Editing a nanobody against a bacterial carbohydrate-binding protein

The target is a carbohydrate-binding protein from Gammaproteobacteria, possibly a single domain of it: MKHANHKSSSNNNNNNNNNNLQSTTNPGVSAWQVNTAYTAGQLVTYNGKTYKCLQPHTSLAGWEPSNVPALWQLQ

The starting nanobody, numbered sequentially along its chain, is: QVQLVESGGGLVQTGGSLRLSCAASGRTSSIKSTGWFRQAPGKEREFVSSIVWIQGITFYANSVKGRFTISRDNAKNTVYLQMNSLKAEDTAVYYCAADTSNNIILTSESDVDYWGQGTQVTVSS

Predicted complex (target, then binder):
């Protein structure tokens, strides 16, 4: 690393191509977000854990992965 | 204020198929999910399958995955359970269930706001 040193992204732009506002937990796995379409097998992070989407859906408020084991499998 | 009426139950041989229907009436705009539970003699009622109306997302108990398919006809407020490859263990009274709450996923009895009367499915070996 190379950071980037940075990092990036300590600056606030989502189109900084340092691409490095890197999650500190799972590079390449995005955090779960509401109103977001997911496909089966897709991974997300939520509260420090990784979950796999069990079937395609668009997330809603209240459907956080820890709350909906019918849609998200803890890895 | 929501009524659910099941139909399509009956007697069928092992390996056979049935399609159950659940017709909803009354304040059907309040329904978020519809599903099926079943109760065999001497057993607790168990979840079978459900469908979320807004997105068509489906859920199945492990014992029926690959054999049962839930679907919905939005124009008729009707949900169907296609049951294929039936086994003796599928013998039960099948109940339609509806959830009208803000937790719109129906996978447990505690999620159910309205029940139908039940329809008997008997699978003979």
């Amino acid at each position: 690393m190379k950071h980037a040193n940075h990092k990036s992204s300590s600056n606030n732009n989502n189109n900084n191509n340092n691409n490095n506002l890197q999650s500190t937990t799972n590079p390449g796995v995005s955090a779960w977000q509401v109103n977001t379409a997911y496909t089966a097998g897709q991974l997300v992070t939520y509260n420090g854990k990784t979950y796999k989407c069990l079937q395609p859906h668009t997330s809603l408020a209240g459907w956080e992965p820890s709350n909906v084991p019918a849609l998200w499998q803890l890895q | 204020q929501v009524q659910l009426v099941e139909s399509g139950g009956g007697l069928v041989q092992t390996g056979g198929s049935l399609r159950l229907s659940c017709a909803a009436s009354g304040r059907t705009s309040s329904i978020k999910s519809t599903g099926w539970f079943r109760q065999a003699p001497g057993k607790e009622r168990e979840f079978v399958s459900s469908i979320v109306w807004i997105q068509g997302i489906t859920f199945y108990a492990n014992s029926v995955k690959g054999r049962f398919t839930i679907s919905r006809d939005n124009a008729k407020n009707t949900v169907y359970l296609q049951m294929n490859s039936l086994k003796a263990e599928d013998t039960a009274v099948y109940y339609c269930a509806a959830d009208t709450s803000n937790n719109i996923i129906l996978t447990s009895e505690s999620d159910v706001d309205y029940w139908g009367q039940g329809t008997q499915v008997t699978v003979s070996s």

All structures and changes in binding described here are predictions, not measurements.

What does F59Y do in the binder's CDR2 loop?

Prediction: The candidate scores below its parent, the starting design. Binder Phe59 rests against the target's Ala70 and Leu71, whereas the tyrosine version has no reliable placement. The added hydroxyl may be unwelcome beside these nonpolar side chains.

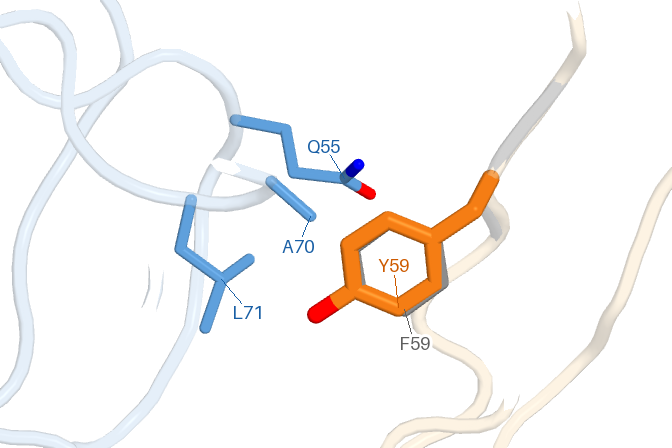
F59Y laid onto the parent's pose near target Gln55, Ala70 and Leu71, with the old side chain gray, the new one orange and target residues blue. Throughout, dashed lines are the polar contacts of just the one model drawn; some don't hold up in repeat predictions, and the text doesn't count them.

How does Q55L, also in CDR2, fare?

Prediction: The calculation disfavors it. Binder Gln55 hydrogen-bonds to the backbone of target Thr58 and lies against that residue and Trp63. Leucine's side chain cannot make such a bond, and no dependable binding arrangement emerges, so this spot may prefer a polar group.

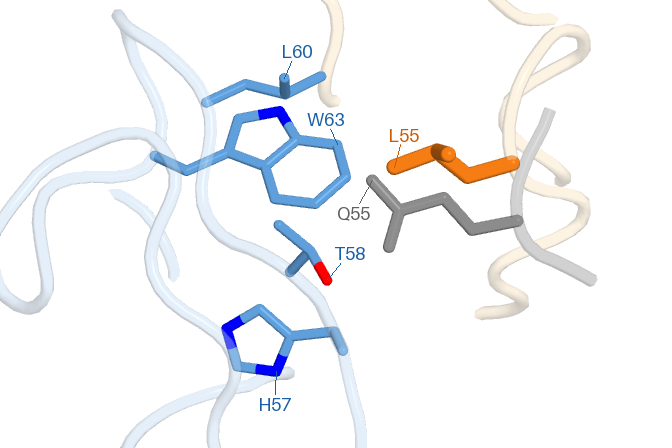
Q55L with target His57, Thr58, Leu60 and Trp63.

What about Q55M at the same position?

Prediction: It is inferior by the score. Methionine is close to glutamine in length and flexibility but lacks its amide, and the complex is again uncertain. Reach alone does not seem to be enough here.

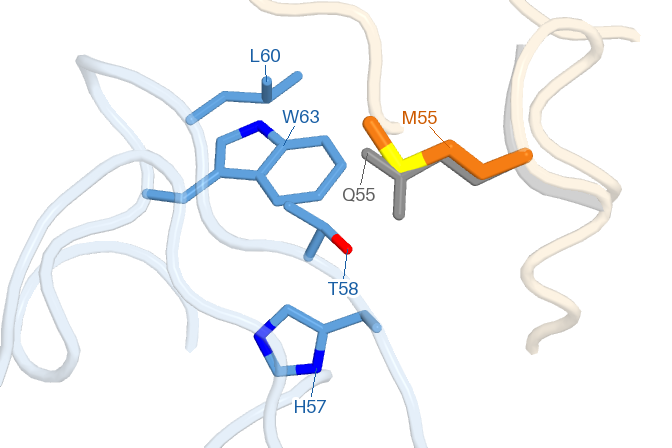
Q55M laid onto the parent's pose near target His57, Thr58, Leu60 and Trp63.

What happens with Q55G?

Prediction: Predicted affinity is lower. Glycine removes the side chain that met target Thr58 and Trp63, and the nanobody cannot be placed with confidence. Excess bulk is therefore unlikely to be the whole explanation for the leucine and methionine results.

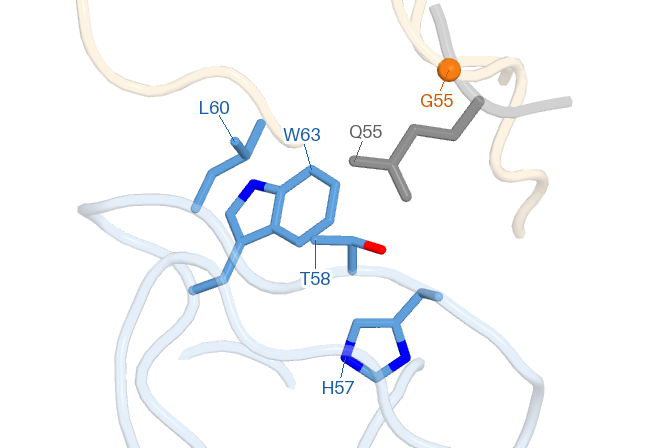
Q55G with target His57, Thr58, Leu60 and Trp63.

How does the CDR2 pair I57Q/F59H compare with the parent?

Prediction: It scores below the parent. Binder Ile57 sits against target Gln55, His57 and Trp63, while binder Phe59 covers Ala70 and Leu71. Making both more polar plausibly weakens this hydrophobic packing, but the candidate has no trustworthy model, and neither edit can be blamed alone.

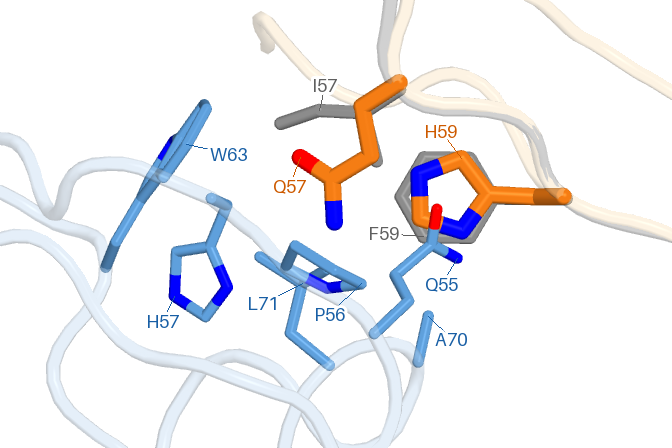
I57Q/F59H laid onto the parent's pose near target Gln55, Pro56, His57, Trp63, Ala70 and Leu71.

What comes of T58G/F59I in the same loop?

Prediction: The score is about level with the parent's. Binder position 58 hydrogen-bonds to target Gln55 through its backbone, so glycine keeps the bond that threonine made. Binder Ile59 still meets target Ala70 but no longer Leu71. A smaller nonpolar group seems tolerable, at least next to glycine. The starting design remains the parent.

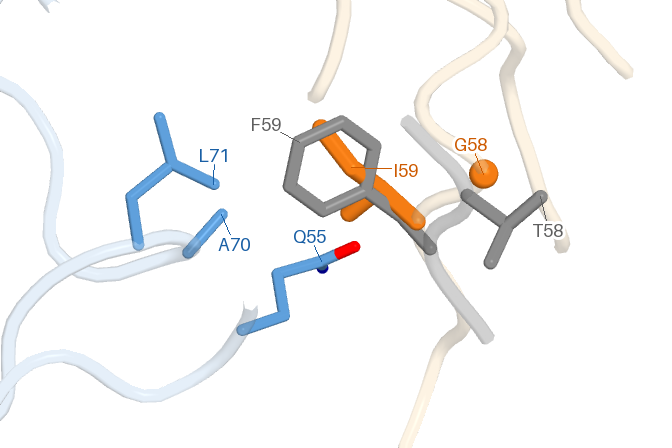
T58G/F59I with target Gln55, Ala70 and Leu71.

What is the effect of I104V in CDR3?

Prediction: Predicted affinity is essentially unchanged. Valine leans on target Trp63 as isoleucine did, suggesting that the extra carbon contributes little. The edit is not kept.

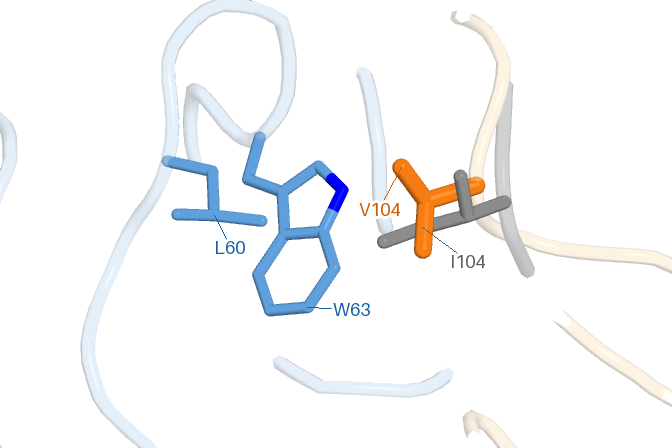
I104V with target Leu60 and Trp63.

How does K32R in CDR1 turn out?

Prediction: The calculation shows no clear preference. Neither lysine nor arginine makes lasting contact with the target, and the positive charge is conserved, which fits a neutral result. The parent keeps its lysine.

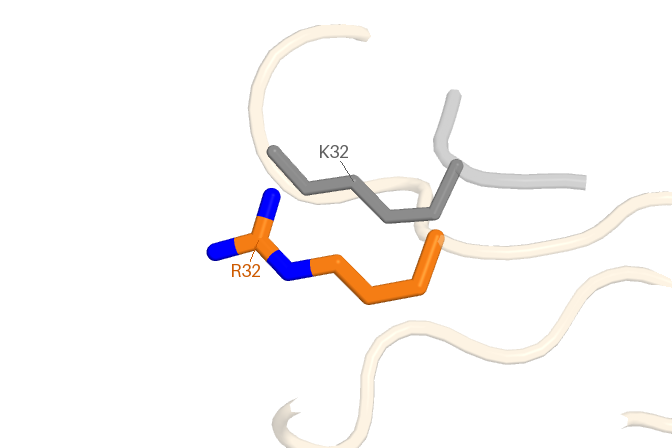
K32R, with no target residue near enough to be drawn.

What does I57L do in CDR2?

Prediction: It is superior by the score. Leucine keeps isoleucine's contacts with target Gln55, His57 and Trp63 and also reaches Leu71. The two side chains have the same atoms, but leucine branches farther from the backbone, which probably lets it fill this site more completely. The candidate becomes the parent.

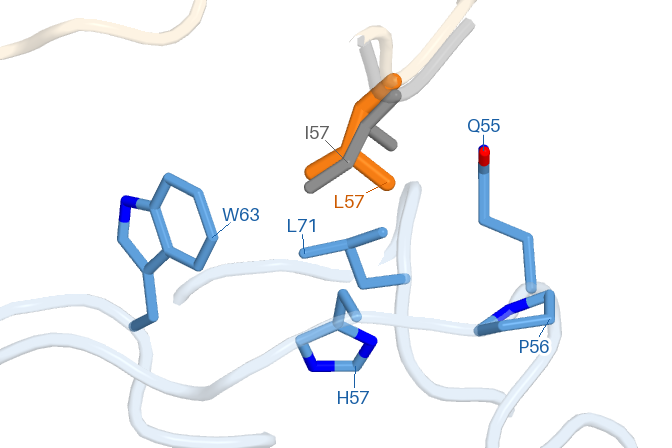
I57L with target Gln55, Pro56, His57, Trp63 and Leu71.

What follows from Q55D/I104G, with edits in both CDR2 and CDR3?

Prediction: The pair brings a large predicted gain. Binder Asp55 gives up glutamine's hydrogen bond and only grazes target Thr58, Leu60 and Trp63. Gly104 loses isoleucine's contact with Trp63, and binder Leu57 loses touch with target Gln55. However, the unedited binder Asn103 now hydrogen-bonds to the backbone of target Gly62 and settles against Trp63.

One reading is that a flexible glycine lets CDR3 bring Asn103 into place, while aspartate keeps binder position 55 polar and takes less room. Neither edit is tested alone, so the credit belongs to the pair. Both are carried forward with I57L in the new parent.

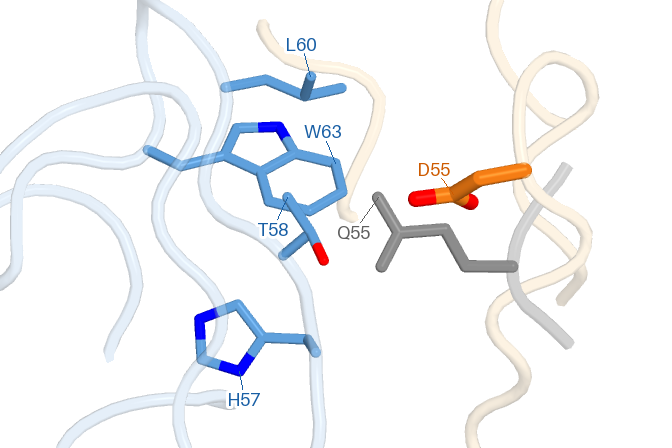
Q55D with target His57, Thr58, Leu60 and Trp63.

How does I105M in CDR3 fare?

Prediction: It scores far below the parent, in which binder Ile105 nestles against target Trp63 and Val68. Methionine keeps those contacts and adds Leu71, but binder Asn103 loses both its bond to Gly62 and its packing against Trp63. The longer side chain may shift the loop, gaining a contact locally at a greater cost nearby.

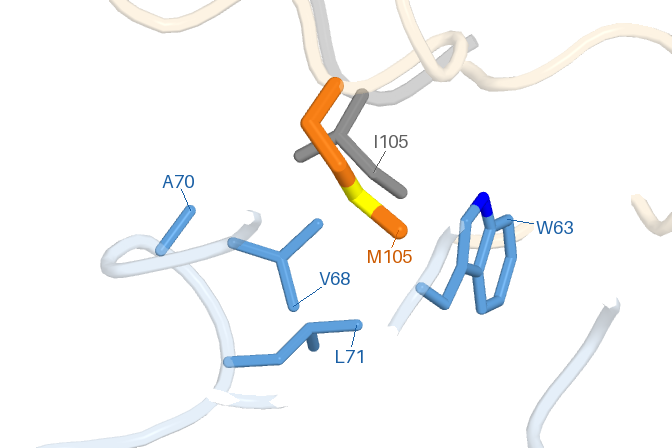
I105M with target Trp63, Val68, Ala70 and Leu71.

What happens with L57A in CDR2?

Prediction: Predicted affinity is much lower. Binder Leu57 spans target His57, Trp63 and Leu71, and with alanine the nanobody finds no convincing position. A methyl group is probably too small to bridge those side chains.

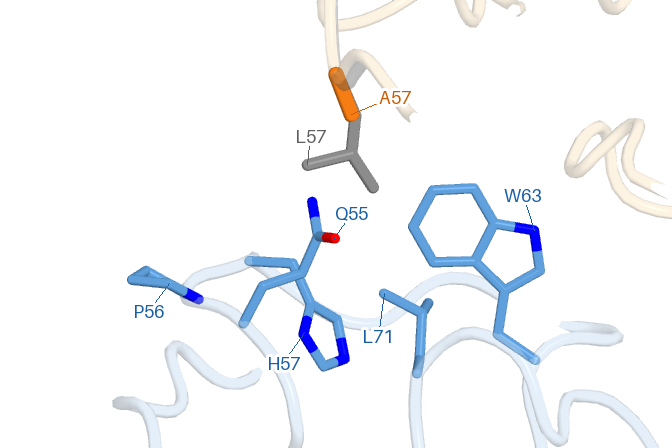
L57A laid onto the parent's pose near target Gln55, Pro56, His57, Trp63 and Leu71.

What about I54L in the same loop?

Prediction: The candidate is inferior by the score. Isoleucine and leucine both just brush target Leu60, so the contacts do not explain the difference.

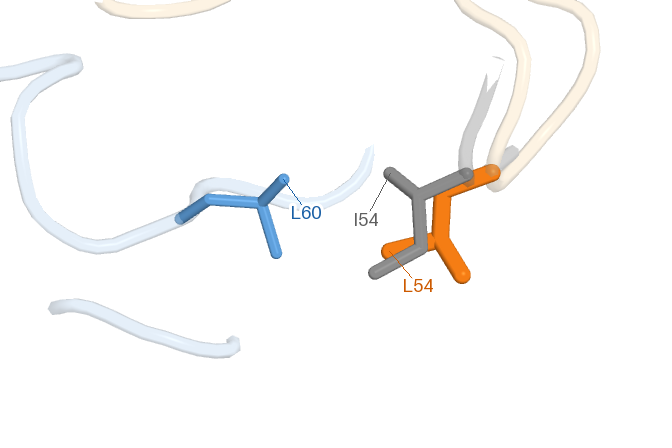
I54L with target Leu60.

How does V52I/L57V, both in CDR2, compare?

Prediction: The calculation strongly disfavors it. Binder Val52 and Leu57 both press on target Trp63 in the parent, and the candidate yields no reliable complex. Isoleucine might crowd the ring, or valine might fall short of leucine's reach. The paired edits cannot separate these possibilities.

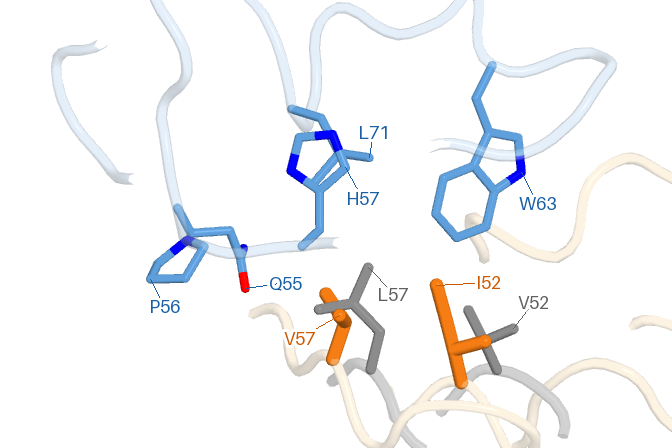
V52I/L57V with target Gln55, Pro56, His57, Trp63 and Leu71.

What does L57I, a return to the starting residue, do in this parent?

Prediction: It causes a large predicted loss. Isoleucine still meets target His57 and Trp63 but misses Leu71, and binder Phe59 loses the contact with target Gln55 that it has in the parent. Leucine now outscores isoleucine in both backgrounds, each time reaching Leu71, which supports the inference that shape matters here as well as hydrophobicity.

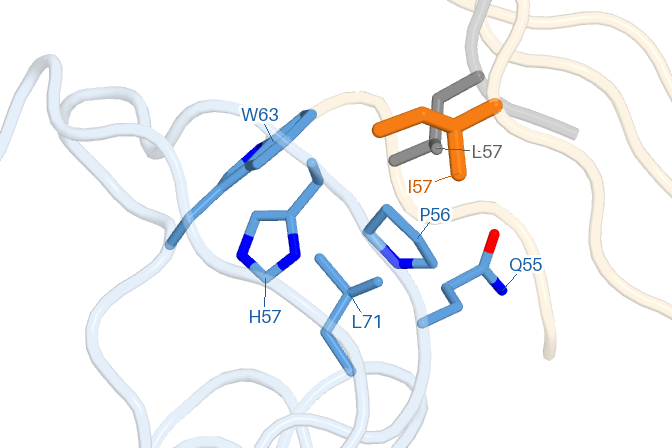
L57I with target Gln55, Pro56, His57, Trp63 and Leu71.

What comes of D55E/I105Y, spanning CDR2 and CDR3?

Prediction: The pair is far inferior by the score. Glutamate lengthens a binder side chain that only skims target Thr58, Leu60 and Trp63, while tyrosine puts a large ring where isoleucine fits against Trp63 and Val68. Crowding is plausible at either site, but the predicted arrangement is too uncertain to show it.

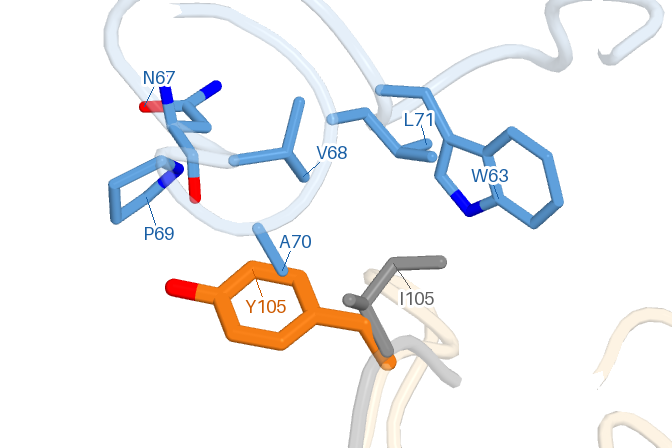
I105Y laid onto the parent's pose near target Trp63, Asn67, Val68, Pro69, Ala70 and Leu71.

What is the effect of F59G in CDR2?

Prediction: It scores far below the parent. The binder's phenyl ring covers target Gln55, Ala70 and Leu71, and without it there is no well-defined binding mode. Given that isoleucine was tolerated in T58G/F59I, the position seems to need nonpolar bulk, though not necessarily a ring.

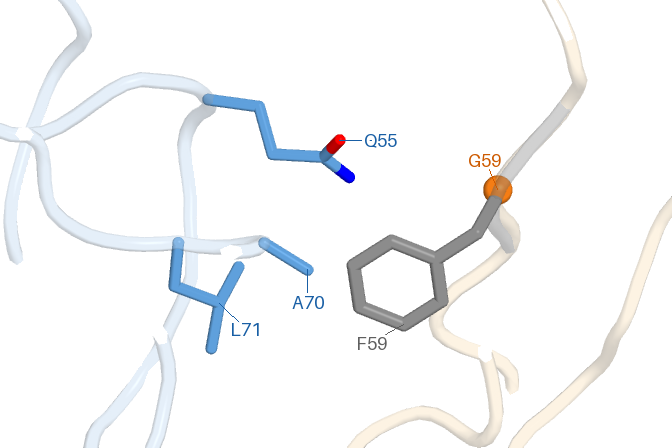
F59G laid onto the parent's pose near target Gln55, Ala70 and Leu71.

How does the CDR3 pair I105E/T107L turn out?

Prediction: Predicted affinity is much lower, and the complex cannot be modelled confidently. Glutamate brings a charge to the spot where isoleucine meets target Trp63 and Val68, and burying it there would likely be costly. Leucine replaces a binder threonine that only lightly touches target Ala70. Each edit's share in the loss is unknown.

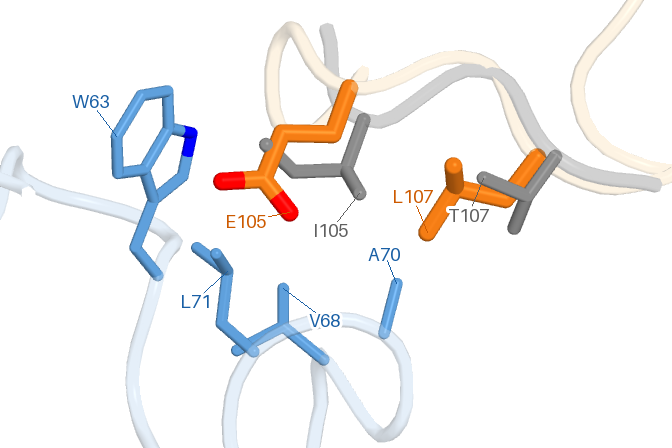
I105E/T107L laid onto the parent's pose near target Trp63, Val68, Ala70 and Leu71.

What does I105P do in the same loop?

Prediction: It is strongly disfavored by the calculation. Like methionine, proline keeps target Trp63 and Val68 and adds Leu71. Binder Asn103 again lets go, losing its bond to Gly62, its packing against Trp63 and a bond from its own backbone to Trp63. Proline's ring restricts the backbone, and these results together suggest that Ile105 helps hold the loop where Asn103 can engage.

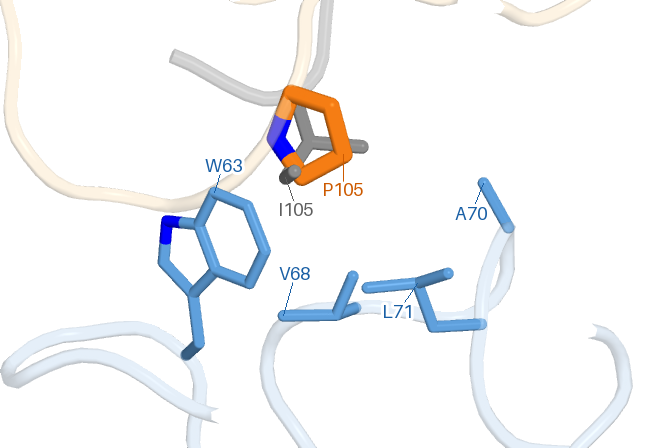
I105P with target Trp63, Val68, Ala70 and Leu71.

Which design comes out best overall?

The design carrying Q55D/I57L/I104G scores far above the start, although its predicted interface is only moderately confident. Its sequence is: QVQLVESGGGLVQTGGSLRLSCAASGRTSSIKSTGWFRQAPGKEREFVSSIVWIDGLTFYANSVKGRFTISRDNAKNTVYLQMNSLKAEDTAVYYCAADTSNNGILTSESDVDYWGQGTQVTVSS

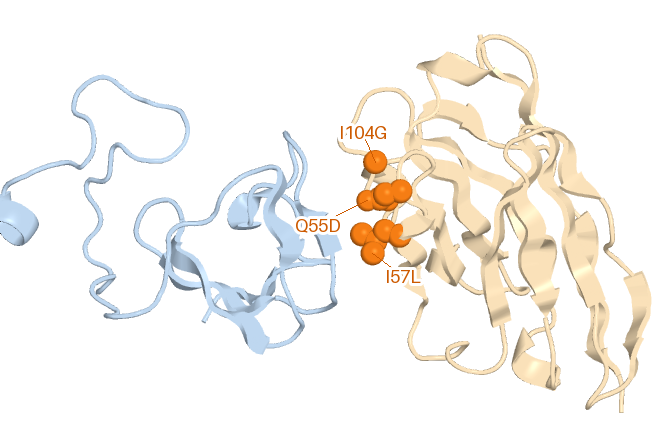
The whole final complex, with the target pale blue, the binder pale orange and side chains that differ from the start shown as orange spheres.

What does this target want from a binder?

The predictions favor a binder that surrounds target Trp63 and covers the nonpolar surface of Val68, Ala70 and Leu71. In CDR2, Val52 meets Trp63, leucine is the preferred shape at position 57, and position 59 favors a sizeable nonpolar group such as phenylalanine. Binder position 58 bonds to target Gln55 through its backbone, so its side chain appears less important.

In CDR3, the predictions favor Asn103 hydrogen-bonded to target Gly62 and Trp63, with Ile105 against Trp63 and Val68. Asn103 engages once the binder carries Asp55 and Gly104, so those are best kept together.

The calculations argue against shrinking binder Leu57 or moving its branch point, removing Phe59's side chain or adding a hydroxyl to it, and replacing Ile54 with leucine. Leucine, methionine and glycine all score below glutamine at binder position 55, and no replacement tried for Ile105, alone or paired, is favored. An added hydrophobic contact is not predicted to help when it comes with the loss of Asn103's hold on the target.